Editing a minibinder against a DUF4385 protein

The target is a DUF4385 domain-containing protein from Dothideomycetes.

Target sequence: MATPTPKPTTPLRLSHLSYRIGRGETGVLTYEPYKSALLPLWRFRTPALARTSAAALYARFLAYDAADDFVGMDMARKFVQMGMTRAMRYANHAGGRKYTRGSGAELPKSEGHEGQEDKLAAAAVFRDTLARCRDHEGYKARKEAFLKEQRAWDRERKRAEKAGGNDETDR

Starting minibinder: QDPFDEEERAYDDFIRYAADMRELARRKSRGPQSPDVREFLRLYGRIDADEATEAERLRAIRLLEKLQ

The predicted pose of the binder on its target:
């Protein structure tokens, strides 16, 4: 039972290789079971809520690291990033929207509006936590390894498909 | 107002913006490109590659809202 796994491809690992870090895959923040585990921890309305939320998300990030779960780590990082983005939008405009939908007309900018400093403080909490996620050595190493494995897996599937049809375009 | 409802709505809005960005990028990649469209497509490419800064992400959201 104490054997370190030499990284055989398991059904769970295979399902994770479909995960894309960018926005163009299966839903940016809808990937389960991580979305359901992380969304209840996500709060950005006030600096106090943001501090508690960012700390909880980072604790989950570290727990995923300990479990060798890159996808969980990346999902937690994405919730932190979303917190920063939403807080900054609300700091720039009361209500968080710059343009009317459909027309594109710019809504009035708010300067010194009530709550702006609180939203900037909340954004800073998430920004600082996001930097901790990105600078985390386990995250960086796992991201690199994950992307390398994902590219290799994508190539093997592509090569296997072409081997059945005579590969003349492999470059 | 219920605090859970507000964060859940903000999450839902964020997911909708992500889907809207993907759809706008798909539709606009195939035709004449205004300066705003060209800039949006550039930013979306960086977001999709996970290379965008937070300032770039915010700018892309502003362009999405303008171009919808």

Every structure and outcome here is a computed prediction, and none has been confirmed by experiment.

What does Glu54Thr, in the binder's third helix, do to the starting design?

Result: It ranks lower and is dropped. Glu54 rests against the target's Met84 and Leu130, whereas the variant cannot be placed reliably. Threonine's short, branched side chain may fit this helical site poorly.

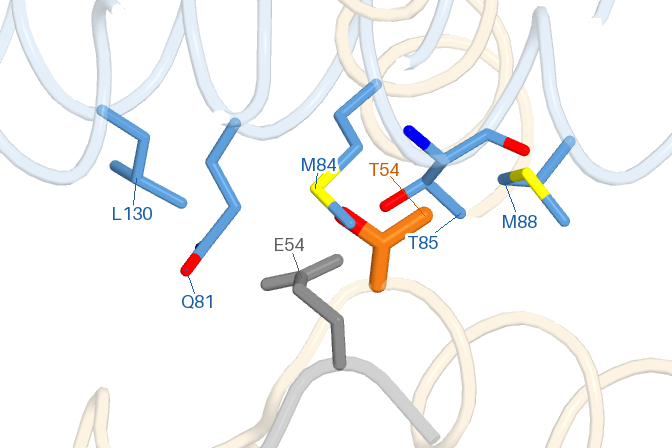
Glu54Thr overlaid on the earlier pose, with the old side chain gray, the new one orange and target residues, including Met84 and Leu130, blue. Throughout, dashed lines are the polar contacts of just the one model drawn; the text counts only contacts that most of the models share.

How does Phe14Gln, in the first helix, fare?

Result: It ranks far lower, and the start remains the running best. Phe14 nestles among the target's Leu29, Met82, Thr85 and Arg86, and glutamine yields no trustworthy complex. A flexible amide probably cannot fill this space as a flat ring does.

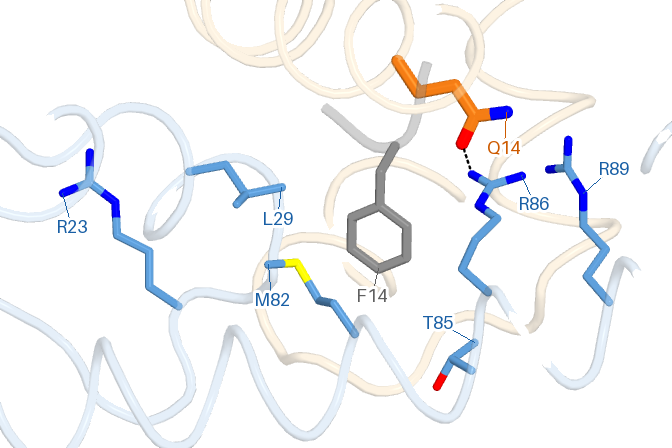
Phe14Gln with target Leu29, Met82, Thr85 and Arg86.

What about Tyr17Asp, one turn further along?

Result: The edit is computed to be favorable and enters the running best. Tyrosine only grazes the target's Arg86 and Arg89, while aspartate forms salt bridges with both. That pairing apparently outweighs the contacts that binder Phe14 and Ile15 lose with target Thr85 and Leu29, respectively.

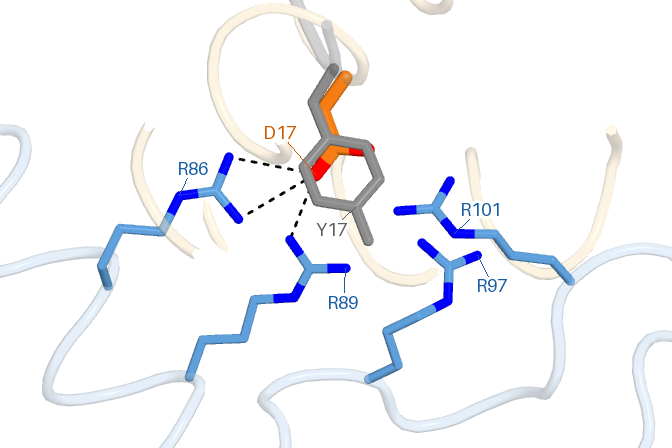
Tyr17Asp with target Arg86 and Arg89.

What happens when Glu65Arg reverses a charge in the third helix?

Result: The design ranks lower, so Glu65 stays. Glutamate pairs with the target's Arg89, lies against Arg97 and Tyr99, and hydrogen-bonds to the backbone of Lys98 and Tyr99. Arginine finds no lasting partner, plausibly because this basic patch repels it.

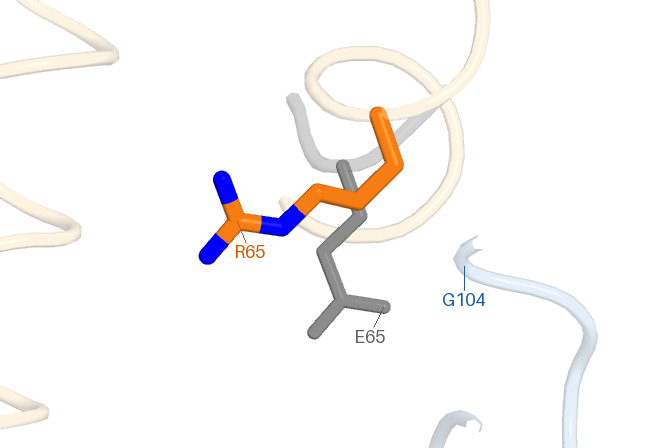
Glu65Arg near target Gly104, with the old binder overlaid on the new pose.

How do Asp13Glu in the first helix and Arg62Asp in the third perform together?

Result: The pair ranks far higher, and both are carried forward. Binder Arg62 sits against the target's similarly charged Lys98; aspartate keeps that contact and adds a salt bridge to Arg89. Binder position 13 only brushes the target before and after, while Glu7 gains a salt bridge to target Arg43. The charge reversal looks the likelier cause, but the trial does not isolate it.

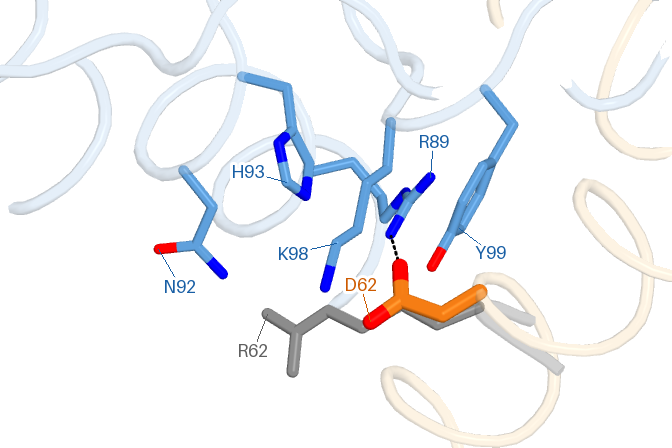
Arg62Asp with target Arg89 and Lys98.

What comes of combining Glu13Tyr with Ile47Asp, in the second helix?

Result: This is computed to be strongly unfavorable, and neither edit is kept. Asp47 forms a salt bridge with target Arg23, where isoleucine hardly reached the surface, and binder position 13 stays peripheral. Elsewhere, binder Pro3 and Phe4 lose their contacts with target Arg45 and Arg43. These changes do not clearly explain so large a drop.

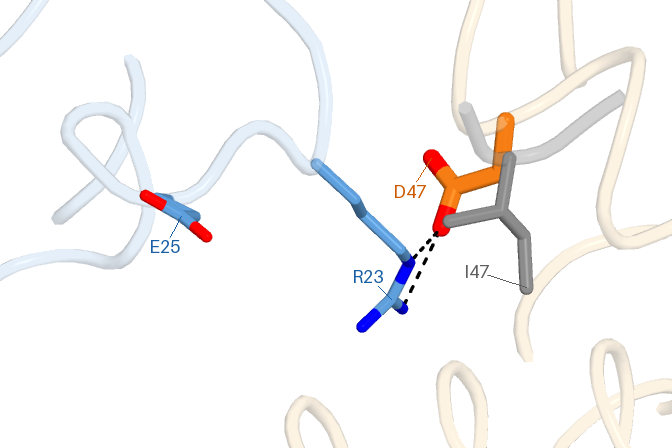
Ile47Asp with target Arg23 and Glu25.

And Phe4Glu, early in the first helix, with Asp50Tyr in the loop before the third?

Result: The variant ranks far lower and is set aside. Asp50 forms salt bridges with the target's Arg77, Arg134 and Lys143. Tyrosine still touches target Ile21 and hydrogen-bonds to Arg77, but cannot pair charges. Binder Glu4 also gives up phenylalanine's packing against target Arg43, so either edit may contribute.

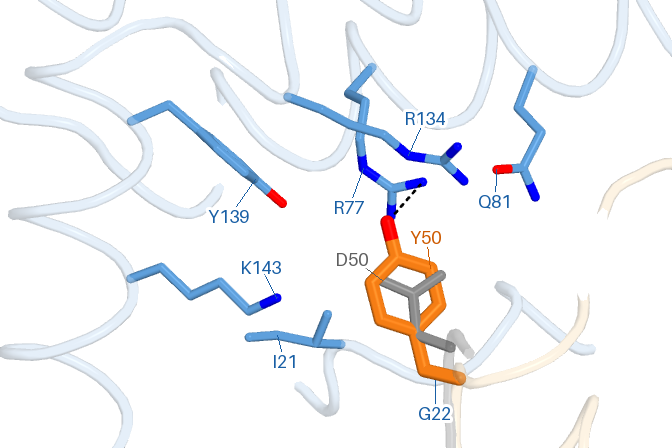
Asp50Tyr with target Ile21, Arg77, Arg134 and Lys143.

Where does Asp17Pro stand against the running best?

Result: It ranks far lower, and Asp17 stays. Aspartate holds a salt bridge to target Arg86, while the variant has no dependable placement. Proline removes the charge and probably distorts the helix too, since it lacks a backbone amide hydrogen.

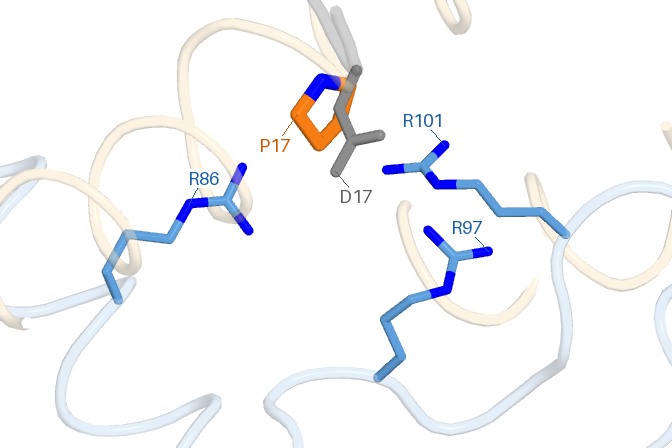
Asp17Pro overlaid on the earlier pose, with target Arg86, Arg97 and Arg101.

What is the effect of Ala19Gln, further along the first helix?

Result: It is computed to be neutral and is not adopted. Alanine skims target Thr26, and the longer glutamine settles on nothing, so little seems to be lost or gained.

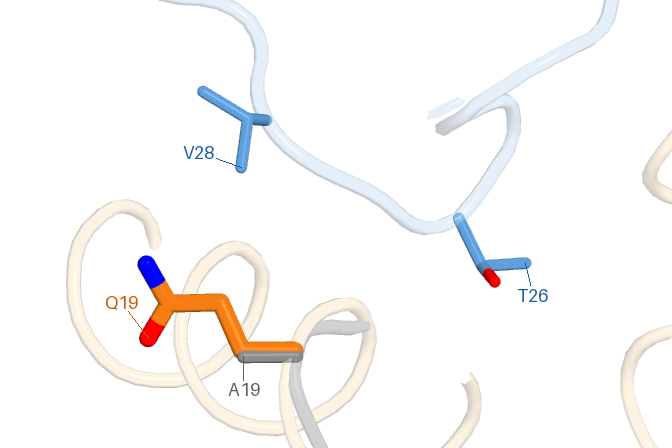
Ala19Gln with target Thr26 and Val28.

How about Gln68Lys, at the binder's C-terminus?

Result: It ranks about level, leaving the running best unchanged. Glutamine makes only glancing contact with target Arg97, Arg101 and Gly102. Lysine brings a like charge near Arg101, which a mobile chain end can perhaps tolerate.

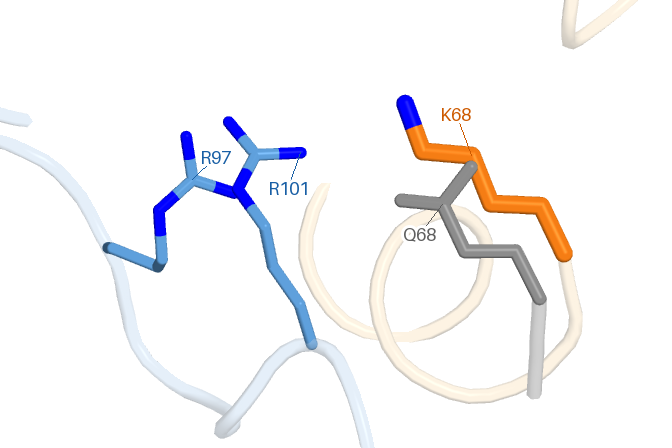
Gln68Lys with target Arg97 and Arg101.

What follows from making Phe14Lys and Glu54Lys at once?

Result: The pair is computed to be highly unfavorable and is discarded. In the running best, Phe14 contacts target Glu25, Leu29, Met82 and Arg86, while Glu54 touches target Met84 and hydrogen-bonds to Thr85. The variant gives no credible complex. Losing the ring and adding positive charge against a basic surface could both be responsible.

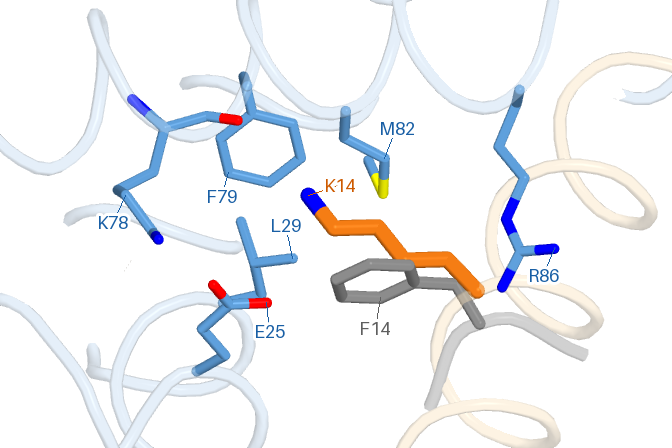
Phe14Lys overlaid on the earlier pose, with target Leu29, Met82 and Arg86.

What if Arg16Tyr and Asp62Trp add aromatic rings to the first and third helices?

Result: The design ranks far lower, and neither edit stays. Binder Arg16 lies near the like charge of target Arg101, and Asp62 pairs with target Arg89. The variant's placement is too uncertain to read new contacts. Trading that salt bridge for a bulky ring is a plausible cost, though the tyrosine may share the blame.

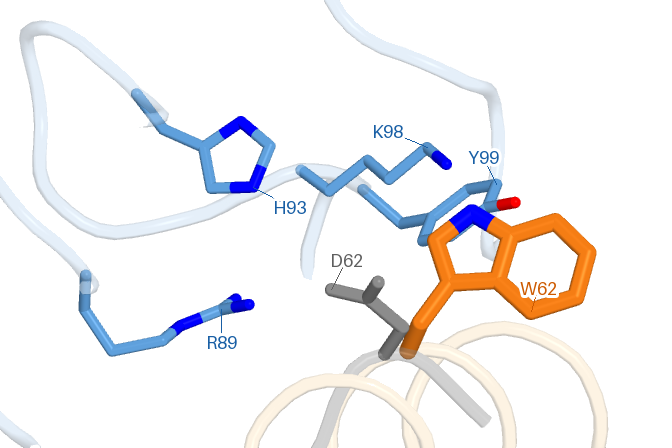
Asp62Trp overlaid on the earlier pose, with target Arg89 and Lys98.

How does Glu54Asn do alongside Gln68Glu?

Result: The ranking is about the same, and the running best stands. Asn54 preserves glutamate's contact with target Met84 and its hydrogen bond to Thr85. Binder Glu68 turns a faint contact into a salt bridge with target Arg97, while binder Pro3 and Phe4 lose contacts. Position 54 may not need a charge, although the edits could be offsetting each other.

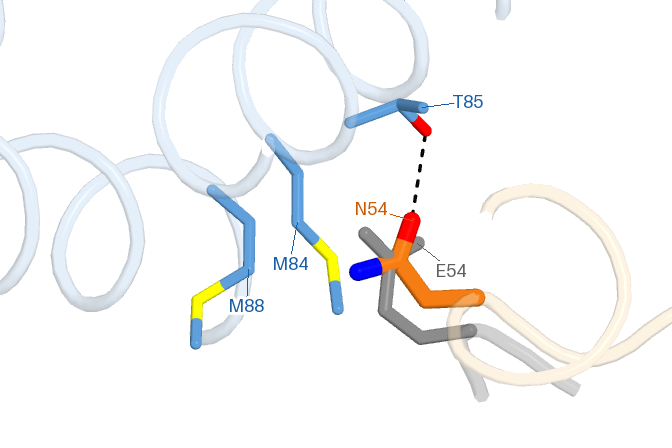
Glu54Asn with target Met84, Thr85 and Met88.

What does the loop edit Asp50Trp do by itself?

Result: It is computed to be strongly unfavorable, so Asp50 remains. Tryptophan lies against target Ile21 and Arg77, but the salt bridges to Arg77, Arg134 and Lys143 vanish. As the tyrosine variant also suggests, bulk seems a poor substitute for negative charge here.

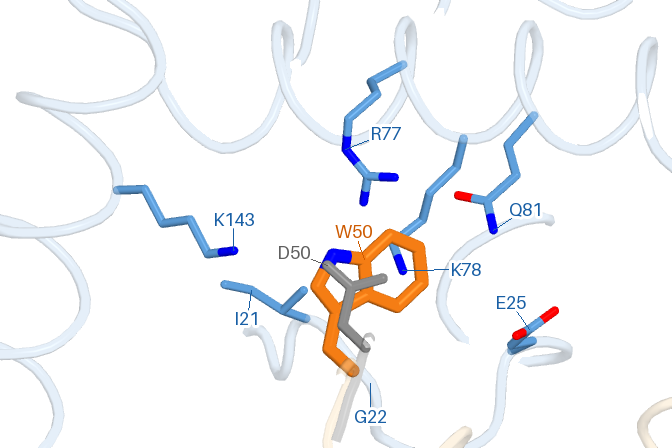
Asp50Trp with target Ile21, Arg77 and Lys143.

How do Glu6Ala and Phe14Pro, both in the first helix, affect the design?

Result: It ranks far lower, and both are dropped. Ala6 loses glutamate's salt bridge to target Lys119, and Pro14 merely grazes target Leu29 and Trp42 in place of the ring's packing. The binder shifts, shedding contacts with target Arg43 and Arg45. A disturbed helix could explain this, but the edits are not separated.

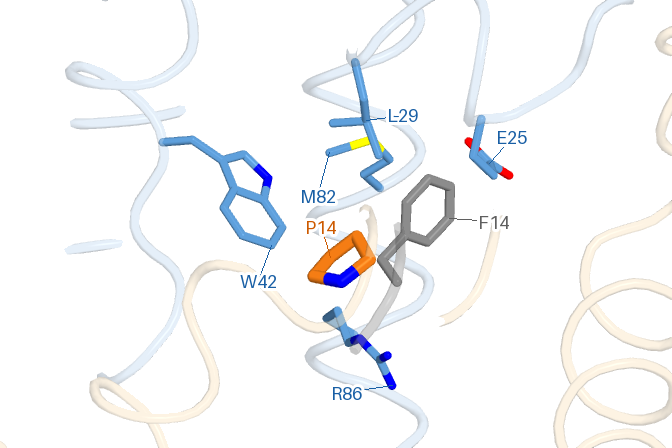
Phe14Pro with target Leu29, Trp42, Met82 and Arg86.

And what of Phe14His?

Result: It ranks higher and becomes the running best. Histidine gives up phenylalanine's contacts with target Glu25 and Leu29, but fits against Met82, Thr85 and Arg86 and hydrogen-bonds to Arg86. Binder Ile15 and Ala18 pick up target Leu29 and Glu25, respectively. Given glutamine's poor showing in the starting design, the benefit probably comes from combining a flat ring with hydrogen bonding.

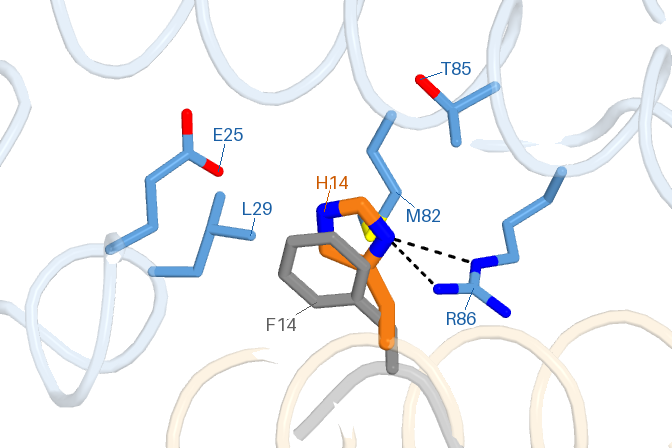
Phe14His with target Met82, Thr85 and Arg86.

What difference does Ala19Lys make?

Result: It is computed to be neutral and is not kept. Ala19 now makes a backbone hydrogen bond to target Thr26. Lysine instead leans on target Glu25, while binder Ala18 and Arg57 lose their contacts with that residue, so the changes may cancel.

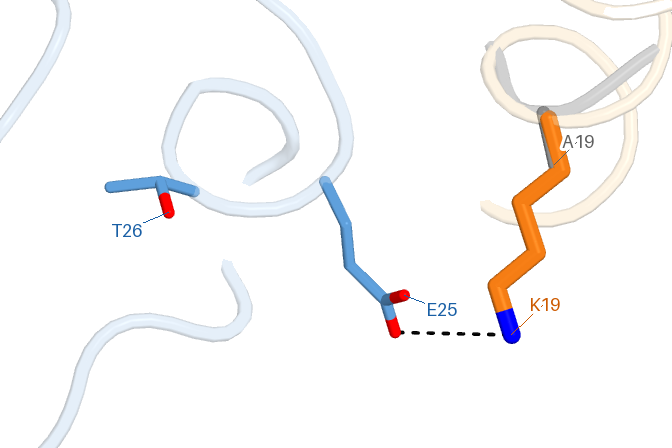
Ala19Lys with target Glu25 and Thr26.

The overall best design carries Asp13Glu, Phe14His, Tyr17Asp and Arg62Asp. It ranks far higher than the start, and its interface is predicted with confidence.

Final sequence: QDPFDEEERAYDEHIRDAADMRELARRKSRGPQSPDVREFLRLYGRIDADEATEAERLRAIDLLEKLQ

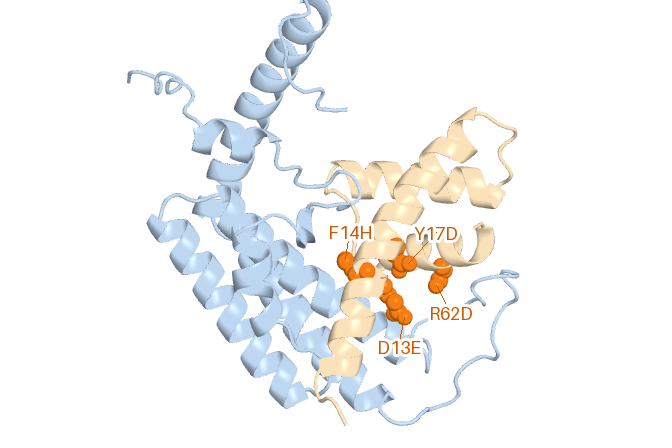
The final complex, with the target pale blue, the binder pale orange and side chains that differ from the start as orange spheres.

What, then, does this target want? The predictions favor acidic side chains facing its basic patches: binder Asp17 at target Arg86, binder Asp62 and Glu65 at target Arg89, and binder Asp50 among target Arg77, Arg134 and Lys143. At binder position 14 they favor a ring, with histidine ahead of phenylalanine. At position 54, glutamate and perhaps asparagine suit the surface around target Met84. Binder Glu7, Ala10 and Tyr11 also line the modelled interface, around target Trp42, Phe44 and Phe79, though no trial edits them.

The predictions disfavor arginine at binder position 65, large aromatics at 50, glutamine at 14, threonine at 54 and proline in the contacting stretch of the first helix. The edits tried at 19 and 68 make little difference. Placement appears to matter as much as charge, since the variants that add an acid at 4, 47 or 68, each alongside another edit, rank no higher.